Editing a nanobody against a bacterial YlxP-like protein

The target is a bacterial YlxP-like protein, possibly a single domain of it: MPVGLIEITMRLFGVKSLKEKRSLVRPILAKLRHDFNCAVIESDAQDSHDVFVLSAVTINTSSIEMGITLDNIFKTVEHESSLPCDVTRREIFS

The starting nanobody, numbered sequentially rather than by an antibody scheme, is: QVQLQESGGGLVQAGGSLRLSCAASGSTSSINFMGWYRQAPGKQREFVAISTSVSTYYAGSVKGRFTISRDNAKNTVYLQMNSLEPEDTAVYYCNVGQGTTEYWGQGTQVTVSA

Computed backbone of the complex, before any changes:
């Protein structure tokens, strides 16, 4: 049974407070929780308003389907934020 | 620590081209963002272009004219600037992200004459 992990790091241009960061990132987390069978959290840099780091984990019965799901999670984050995103960790455990 | 060395600025006529380079040295493992900002006199520093391990991003004012690329073996980012306009005149700063830490270059002057 494959388990997938993806860590995404986002640069928060022009964000000047943690309150402003939360308003930007909460909808992204909510959309991932709605659209995917995943658990997702802010996993690092919680005290920074310059960077947002999320991690998502998911399970599947197919490693091919897992790869597609992780890629779609990234595309969703990139689309929803319109900000520079990097994949800082991507793993499939089986 | 990461040290940044910028080069390639100068004076060019409108319509011309320049190529900026920024080489990162020191503790360069896990560099995830490399890019460029610029600041014209009396204006705020503005985003120009950034390269991540998976994508590139451009400010609307430079899209189609500027191209960012990087050589990961050399930890070097390049900005190819074509069809330069006088409005592109600024100090261009290299910016590098490593995890949650940012580094900035000292800046290189680009001057575009009419």
């Amino acid at each position: 049974m494959p388990v997938g992990l993806i860590e995404i790091t986002m640069r928060l241009f022009g964000v000047k407070s943690l309150k402003e960061k939360r308003s930007l990132v909460r909808p992204i987390l909510a959309k991932l929780r709605h659209d995917f069978n995943c658990a997702v959290i802010e996993s690092d840099a919680q005290d920074s308003h310059d960077v947002f780091v999320l991690s998502a984990v998911t399970i599947n019965t197919s490693s091919i389907e897992m790869g597609i799901t992780l890629d779609n999670i990234f595309k969703t984050v990139e689309h929803e934020s319109s900000l520079p995103c990097d994949v800082t960790r991507r793993e499939i455990f089986s | 620590q990461v040290q940044l060395q910028e080069s390639g600025g100068g004076l060019v006529q409108a319509g011309g081209s320049l190529r900026l380079s920024c080489a990162a040295s020191g503790s360069t493992s896990s560099i995830n963002f490399m890019g460029w900002y610029r600041q014209a006199p009396g204006k705020q520093r503005e985003f120009v272009a950034i390269s991540t391990s998976v994508s590139t991003y451009y400010a609307g004012s430079v899209k189609g004219r500027f191209t960012i690329s990087r050589d990961n073996a050399k930890n070097t980012v390049y900005l190819q600037m074509n069809s330069l306009e006088p409005e592109d005149t600024a100090v261009y700063y290299c910016n590098v992200g490593q995890g949650t830490t940012e580094y900035w270059g000292q800046g290189t002057q680009v001057t575009v004459s009419a």

Nothing here is measured in a lab: every structure and outcome is a computed prediction.

Candidate 1. Following F33→L in the binder's CDR1, predicted binding is reduced. Leucine stays hydrophobic but gives up the aromatic ring. Neither this variant nor the starting design, our baseline, has a reliably modelled position on the target, so contacts cannot explain the loss.

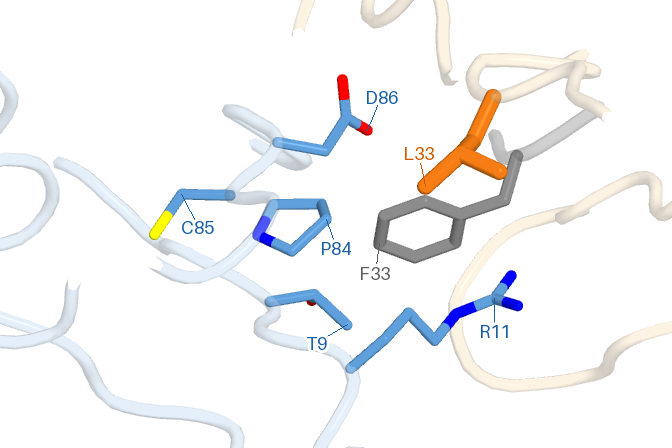
F33→L near target T9, R11 and P84 to D86, with the old side chain gray, the new one orange and target residues blue. Throughout, dashed lines are the polar contacts of just the one model drawn; the text counts only contacts that most of the models share.

Candidate 2. The S53→R variant, edited in CDR2, is predicted to bind less strongly than the baseline. A small hydroxyl side chain becomes long and positively charged, and the binder's placement remains uncertain.

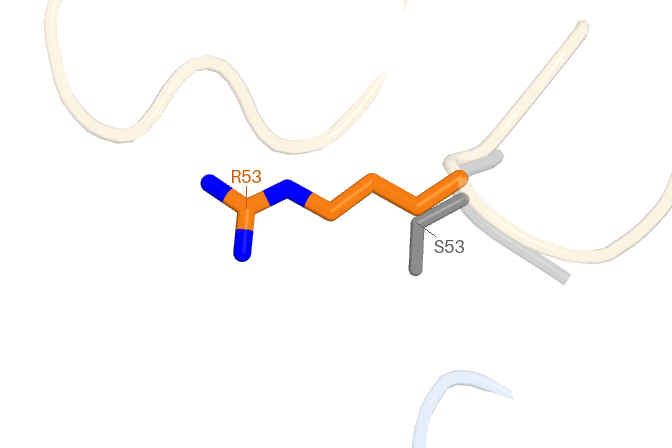
S53→R, with the old binder overlaid on the new pose and no target residue near enough to draw.

Candidate 3. The predicted effect of Y57→W in CDR2 with T100→F in CDR3 is a reduction in binding. Both edits add aromatic surface, which helps only if it has somewhere to sit, and no dependable interface emerges.

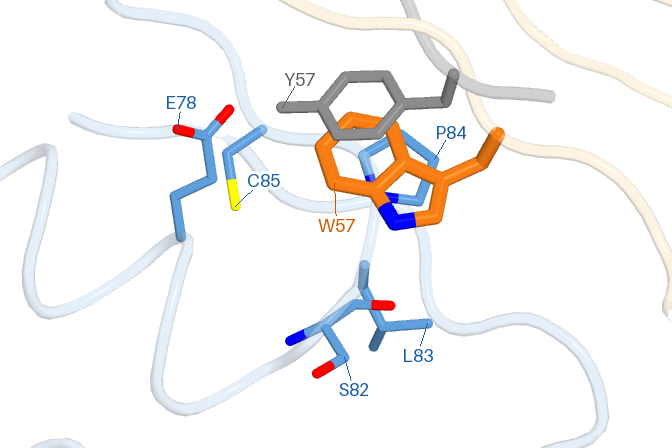
Y57→W near target E78 and S82 to C85.

Candidate 4. Together, S55→R and Y57→N in CDR2 and N95→Y in CDR3 seem to hurt predicted binding. CDR2 gains a charge and loses a ring, while CDR3 gains a ring. With no trustworthy pose, the cause stays open.

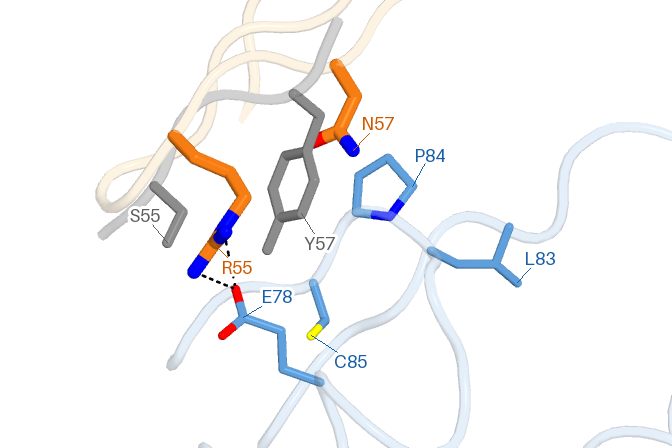
Y57→N and S55→R near target E78, L83, P84 and C85.

Candidate 5. Following T52→E, V54→F and Y57→V, all in CDR2, modelled binding is weaker. The loop acquires a negative charge and its aromatic ring moves from position 57 to 54, but the binder still finds no convincing site.

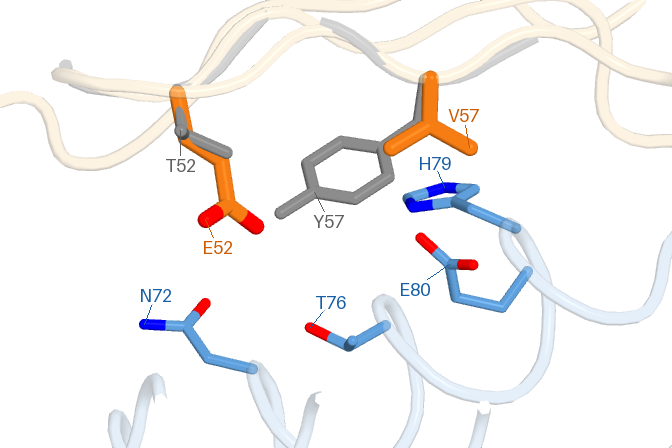
Y57→V and T52→E near target N72, T76, H79 and E80, with the old binder overlaid on the new pose.

Candidate 6. The variant carrying S55→N and Y57→W in CDR2 is expected to bind less strongly. Tryptophan now comes with an amide neighbor and fares poorly again, though no reliable contacts show which edit is responsible.

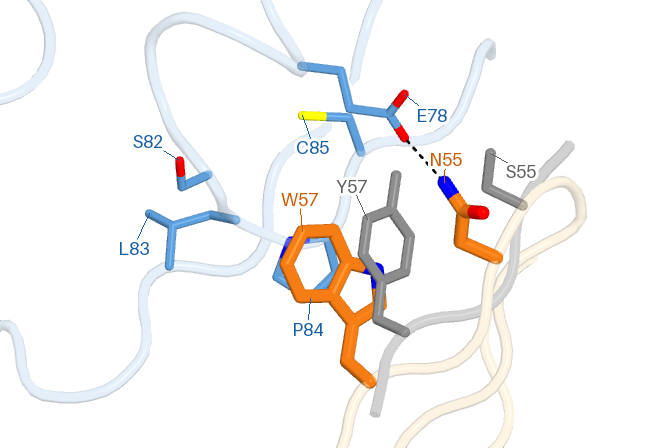
Y57→W and S55→N near target E78 and S82 to C85.

Candidate 7. Judged against the baseline, S53→Y in CDR2 reduces predicted binding. Tyrosine keeps a hydroxyl but carries it on a bulky ring. Two large replacements have now lost here, hinting at a preference for a small residue, although the pose is too uncertain to confirm it.

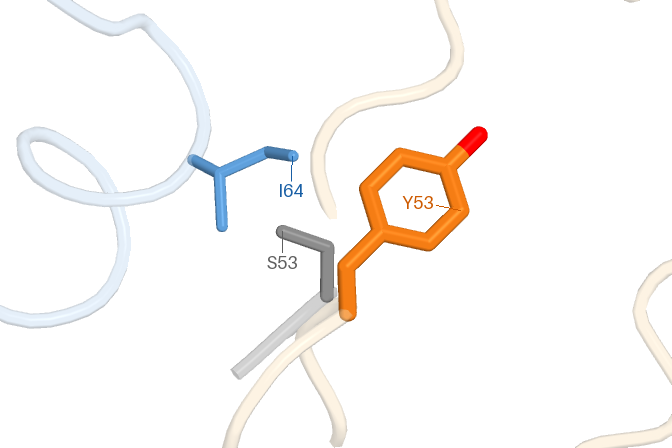
S53→Y near target I64, with the old binder overlaid on the new pose.

Candidate 8. Pairing S53→G with Y57→W in CDR2 appears to hurt modelled binding. Glycine removes the side chain and loosens the backbone, and the placement stays unresolved. The accompanying tryptophan prevents a clean reading of position 53.

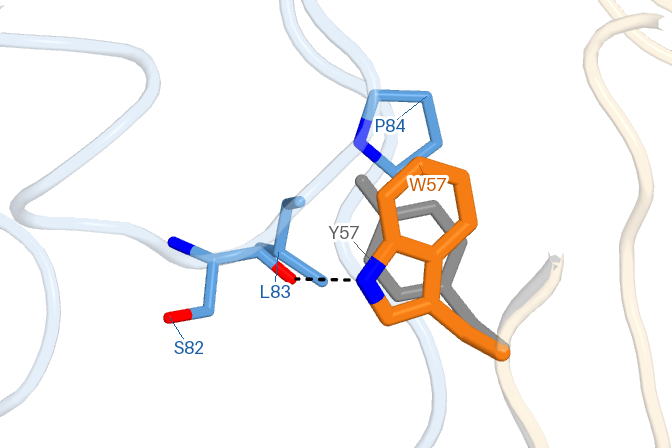
Y57→W near target S82, L83 and P84, with the old binder overlaid on the new pose.

Candidate 9. Following F33→M in CDR1 and S55→M in CDR2, predicted binding falls. Methionine is flexible and can mold itself to a hydrophobic patch, but neither copy settles into a credible interface.

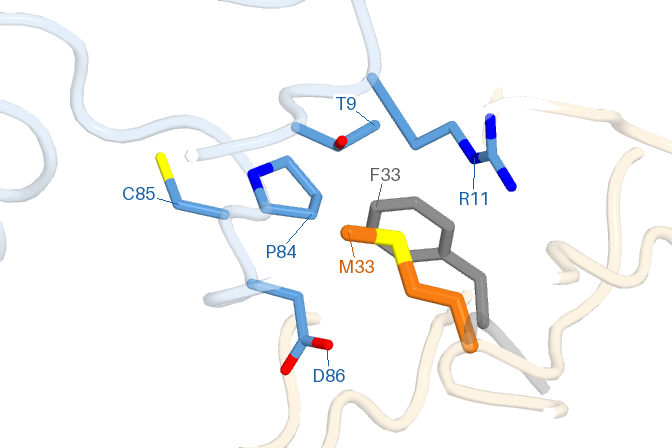
F33→M near target T9, R11 and P84 to D86.

Candidate 10. The variant with T52→S and V54→D in CDR2 is predicted to bind less strongly. One edit trims a methyl group and the other swaps a hydrophobic side chain for an acid. Again there are no dependable contacts to interpret, and the starting design remains the baseline.

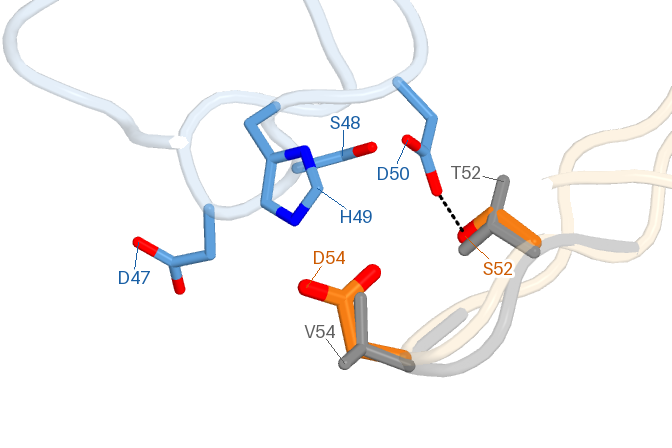
T52→S and V54→D near target D47 to D50, with the old binder overlaid on the new pose.

Candidate 11. The predicted effect of G97→L in CDR3 is an improvement, and this becomes the baseline. The binder now takes a well-defined position, with L97 resting against V51 on a target strand. Glycine has no side chain to offer there, so leucine plausibly supplies a hydrophobic anchor, and it may also stiffen the loop. In this pose, binder F33 lies across target T9, R11, P84, C85 and D86, while binder S53 hydrogen-bonds to target D86.

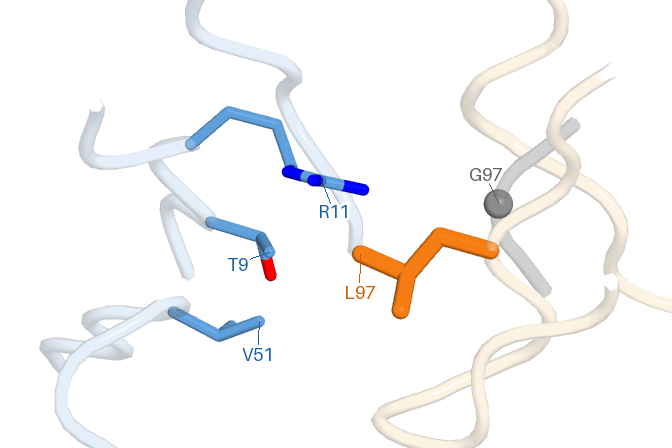
G97→L near target T9, R11 and V51.

Candidate 12. Together, S55→T and Y57→F in CDR2 seem neutral for predicted binding, so neither is kept. Binder position 55 only grazes target E78, before and after. Binder Y57 packs against target E78 and P84 and hydrogen-bonds to E78 and the C85 backbone; F57, lacking the hydroxyl, makes neither bond and sits on L83 and P84. Binder T52 shifts from target C85 to P84, losing a hydrogen bond, and binder I50 leaves target F13. The new packing may offset these losses, which suggests the tyrosine's bonds are dispensable.

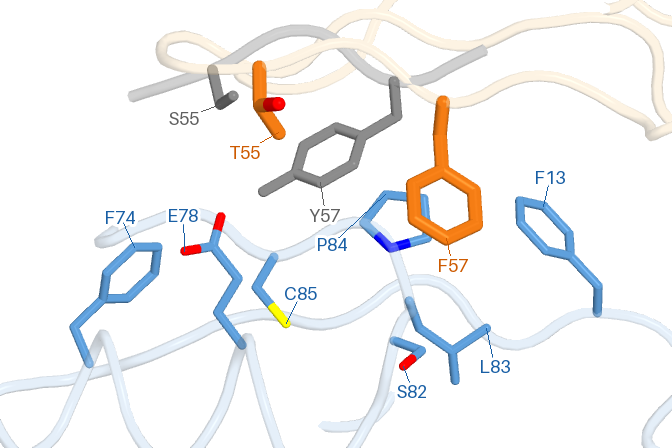
Y57→F and S55→T near target F13, F74, E78 and S82 to C85.

Candidate 13. Following Y57→E in CDR2 with L97→I and E102→Y in CDR3, predicted binding drops sharply, and the defined pose is lost. Each edit disturbs a baseline contact. Glutamate puts an acid where the binder's tyrosine meets the acidic target E78. Isoleucine reshapes the anchor on target V51. Tyrosine cannot make the salt bridge that binder E102 forms with target R11. Any of these could contribute, and this candidate cannot separate them.

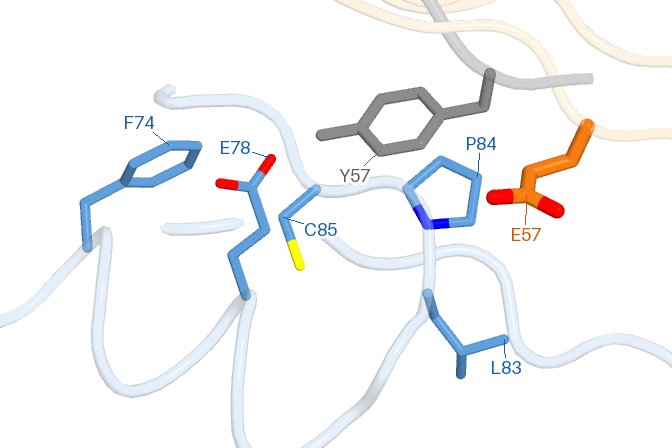
Y57→E near target F74, E78, L83, P84 and C85.

Candidate 14. The F33→A variant, edited in CDR1, is expected to bind far less strongly. The baseline's ring covers target T9, R11, P84, C85 and D86, and with only a methyl group left, the binder no longer has a reliable placement. Because the edit stands alone, it is good evidence that this position needs more bulk than alanine offers.

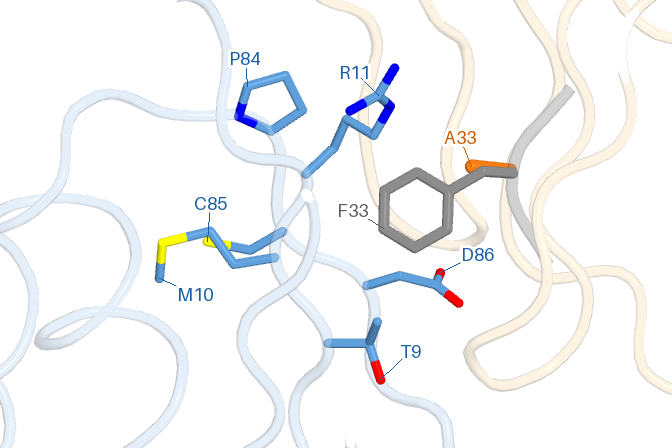
F33→A near target T9 to R11 and P84 to D86.

Candidate 15. The predicted effect of S53→D with Y57→N, both in CDR2, is a large reduction, again leaving the pose uncertain. In the baseline, binder S53 hydrogen-bonds to target D86 through both side chain and backbone, so an aspartate there would probably face a like charge. Asparagine also removes the binder's ring from target E78 and P84. Either edit, or both, could explain the loss.

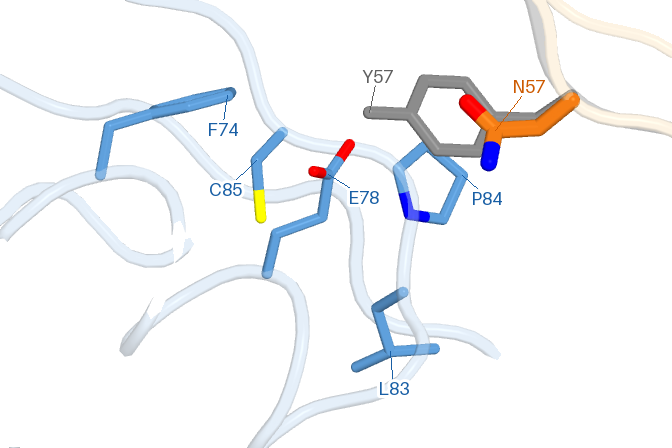
Y57→N near target F74, E78, L83, P84 and C85.

Candidate 16. On its own, F33→V in CDR1 seems to hurt modelled binding, though less than alanine does. The binder keeps a defined pose, but V33 reaches only target D86, giving up the ring's contacts with T9, R11, P84 and C85. Valine is apparently large enough to preserve a pose, yet too short to cover this patch well.

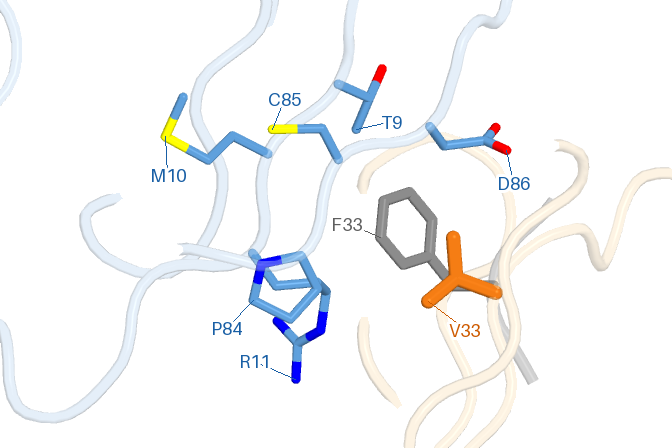
F33→V near target T9 to R11 and P84 to D86.

Candidate 17. Following V54→T in CDR2 and E102→D in CDR3, predicted binding is greatly enhanced, and both edits join the baseline. Binder E102 forms a salt bridge with target R11 but also lies near the negative target D50. The shorter D102 keeps the bridge without that close approach, plausibly easing repulsion. Binder V54 packs against target F74 and V87, whereas T54 merely brushes D86. Elsewhere, binder I50 gains contact with target R11, binder T52 leaves target C85, and both T52 and Y57 lose their hydrogen bonds to its backbone. With so much contact lost, the interface does not fully explain the size of the gain, and neither edit can be credited alone.

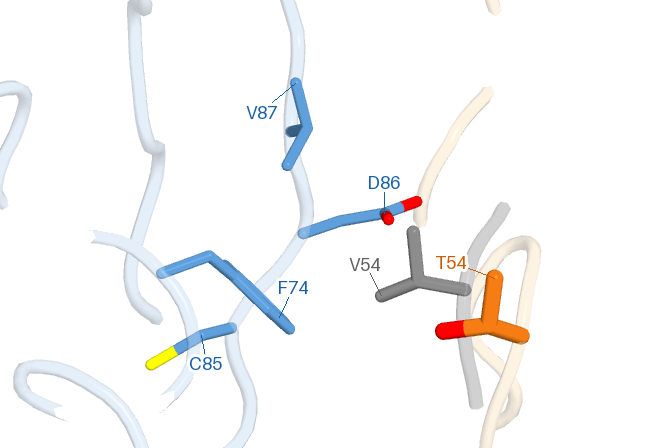
V54→T near target F74, C85, D86 and V87.

Candidate 18. The variant combining F33→I in CDR1, S55→K in CDR2 and G99→R in CDR3 is predicted to bind more strongly, and all three edits are kept. Where binder G99 only skims target T9, R99 packs against target E7 and D44, forms salt bridges with both, and hydrogen-bonds to T9 through its backbone. Binder K55 packs against target E78, which serine hardly reaches; their charges are complementary, although no salt bridge is modelled. Binder I33 keeps target C85 and D86 but gives up T9 and P84.

Around these edits, binder T52 picks up target P84, and binder T54 now packs against target F74 and hydrogen-bonds to E78. Binder N32 loses its hydrogen bond to target D86 and its contact with T88, and binder I50 leaves target R11. The arginine's two salt bridges are an appealing explanation for the gain, but no variant isolates them, and isoleucine may simply be tolerated.

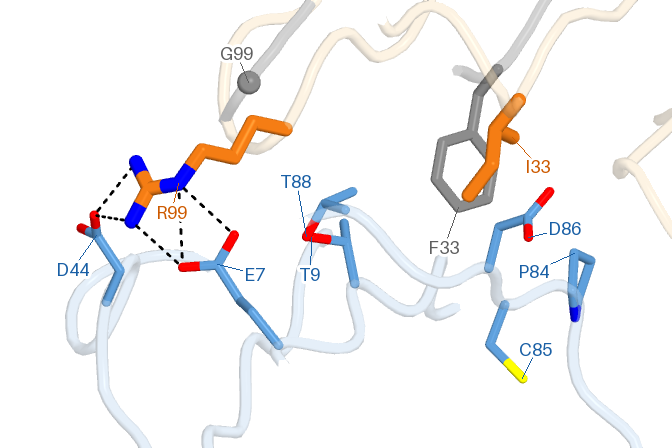
F33→I and G99→R near target E7, T9, D44, P84 to D86 and T88.

Candidate 18 is the best design overall, carrying F33→I, V54→T, S55→K, G97→L, G99→R and E102→D. It has a confidently modelled interface and is predicted to bind far better than the start.

Its sequence is: QVQLQESGGGLVQAGGSLRLSCAASGSTSSINIMGWYRQAPGKQREFVAISTSTKTYYAGSVKGRFTISRDNAKNTVYLQMNSLEPEDTAVYYCNVLQRTTDYWGQGTQVTVSA

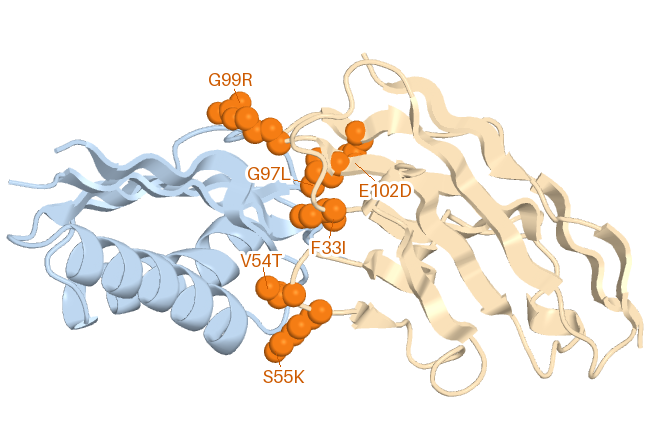
The whole final complex, with the target pale blue, the binder pale orange and side chains that differ from the start as orange spheres.

For this target, the predictions favor a CDR3 that combines a hydrophobic anchor with matched charges. Leucine at binder position 97, against target T9 and V51, is the only edit shown to help by itself. The best design adds a long basic side chain at 99 for target E7 and D44, and a short acid at 102 for target R11. Binder Y37 and N95 also hydrogen-bond to that arginine, while binder F47 and I50 cover target F13.

Along the target's L83 to V87 stretch, the predictions favor a sizeable hydrophobic residue at binder position 33 (phenylalanine, or isoleucine in the final combination), a small hydrogen-bonding serine at 53 for target D86, and a tyrosine or phenylalanine ring at 57 over target L83 and P84. At the target's helix, binder T54 meets F74 and E78, and binder K55 lies against E78, though neither edit is tested alone.

The predictions argue against shrinking binder position 33 to alanine or valine, leaving glycine at 97, or putting arginine or tyrosine at 53. More tentatively, since these edits come only in combinations, they disfavor acids facing target D86 or E78, removing the ring at binder position 57 or enlarging it to tryptophan, and giving up the acid that pairs with target R11.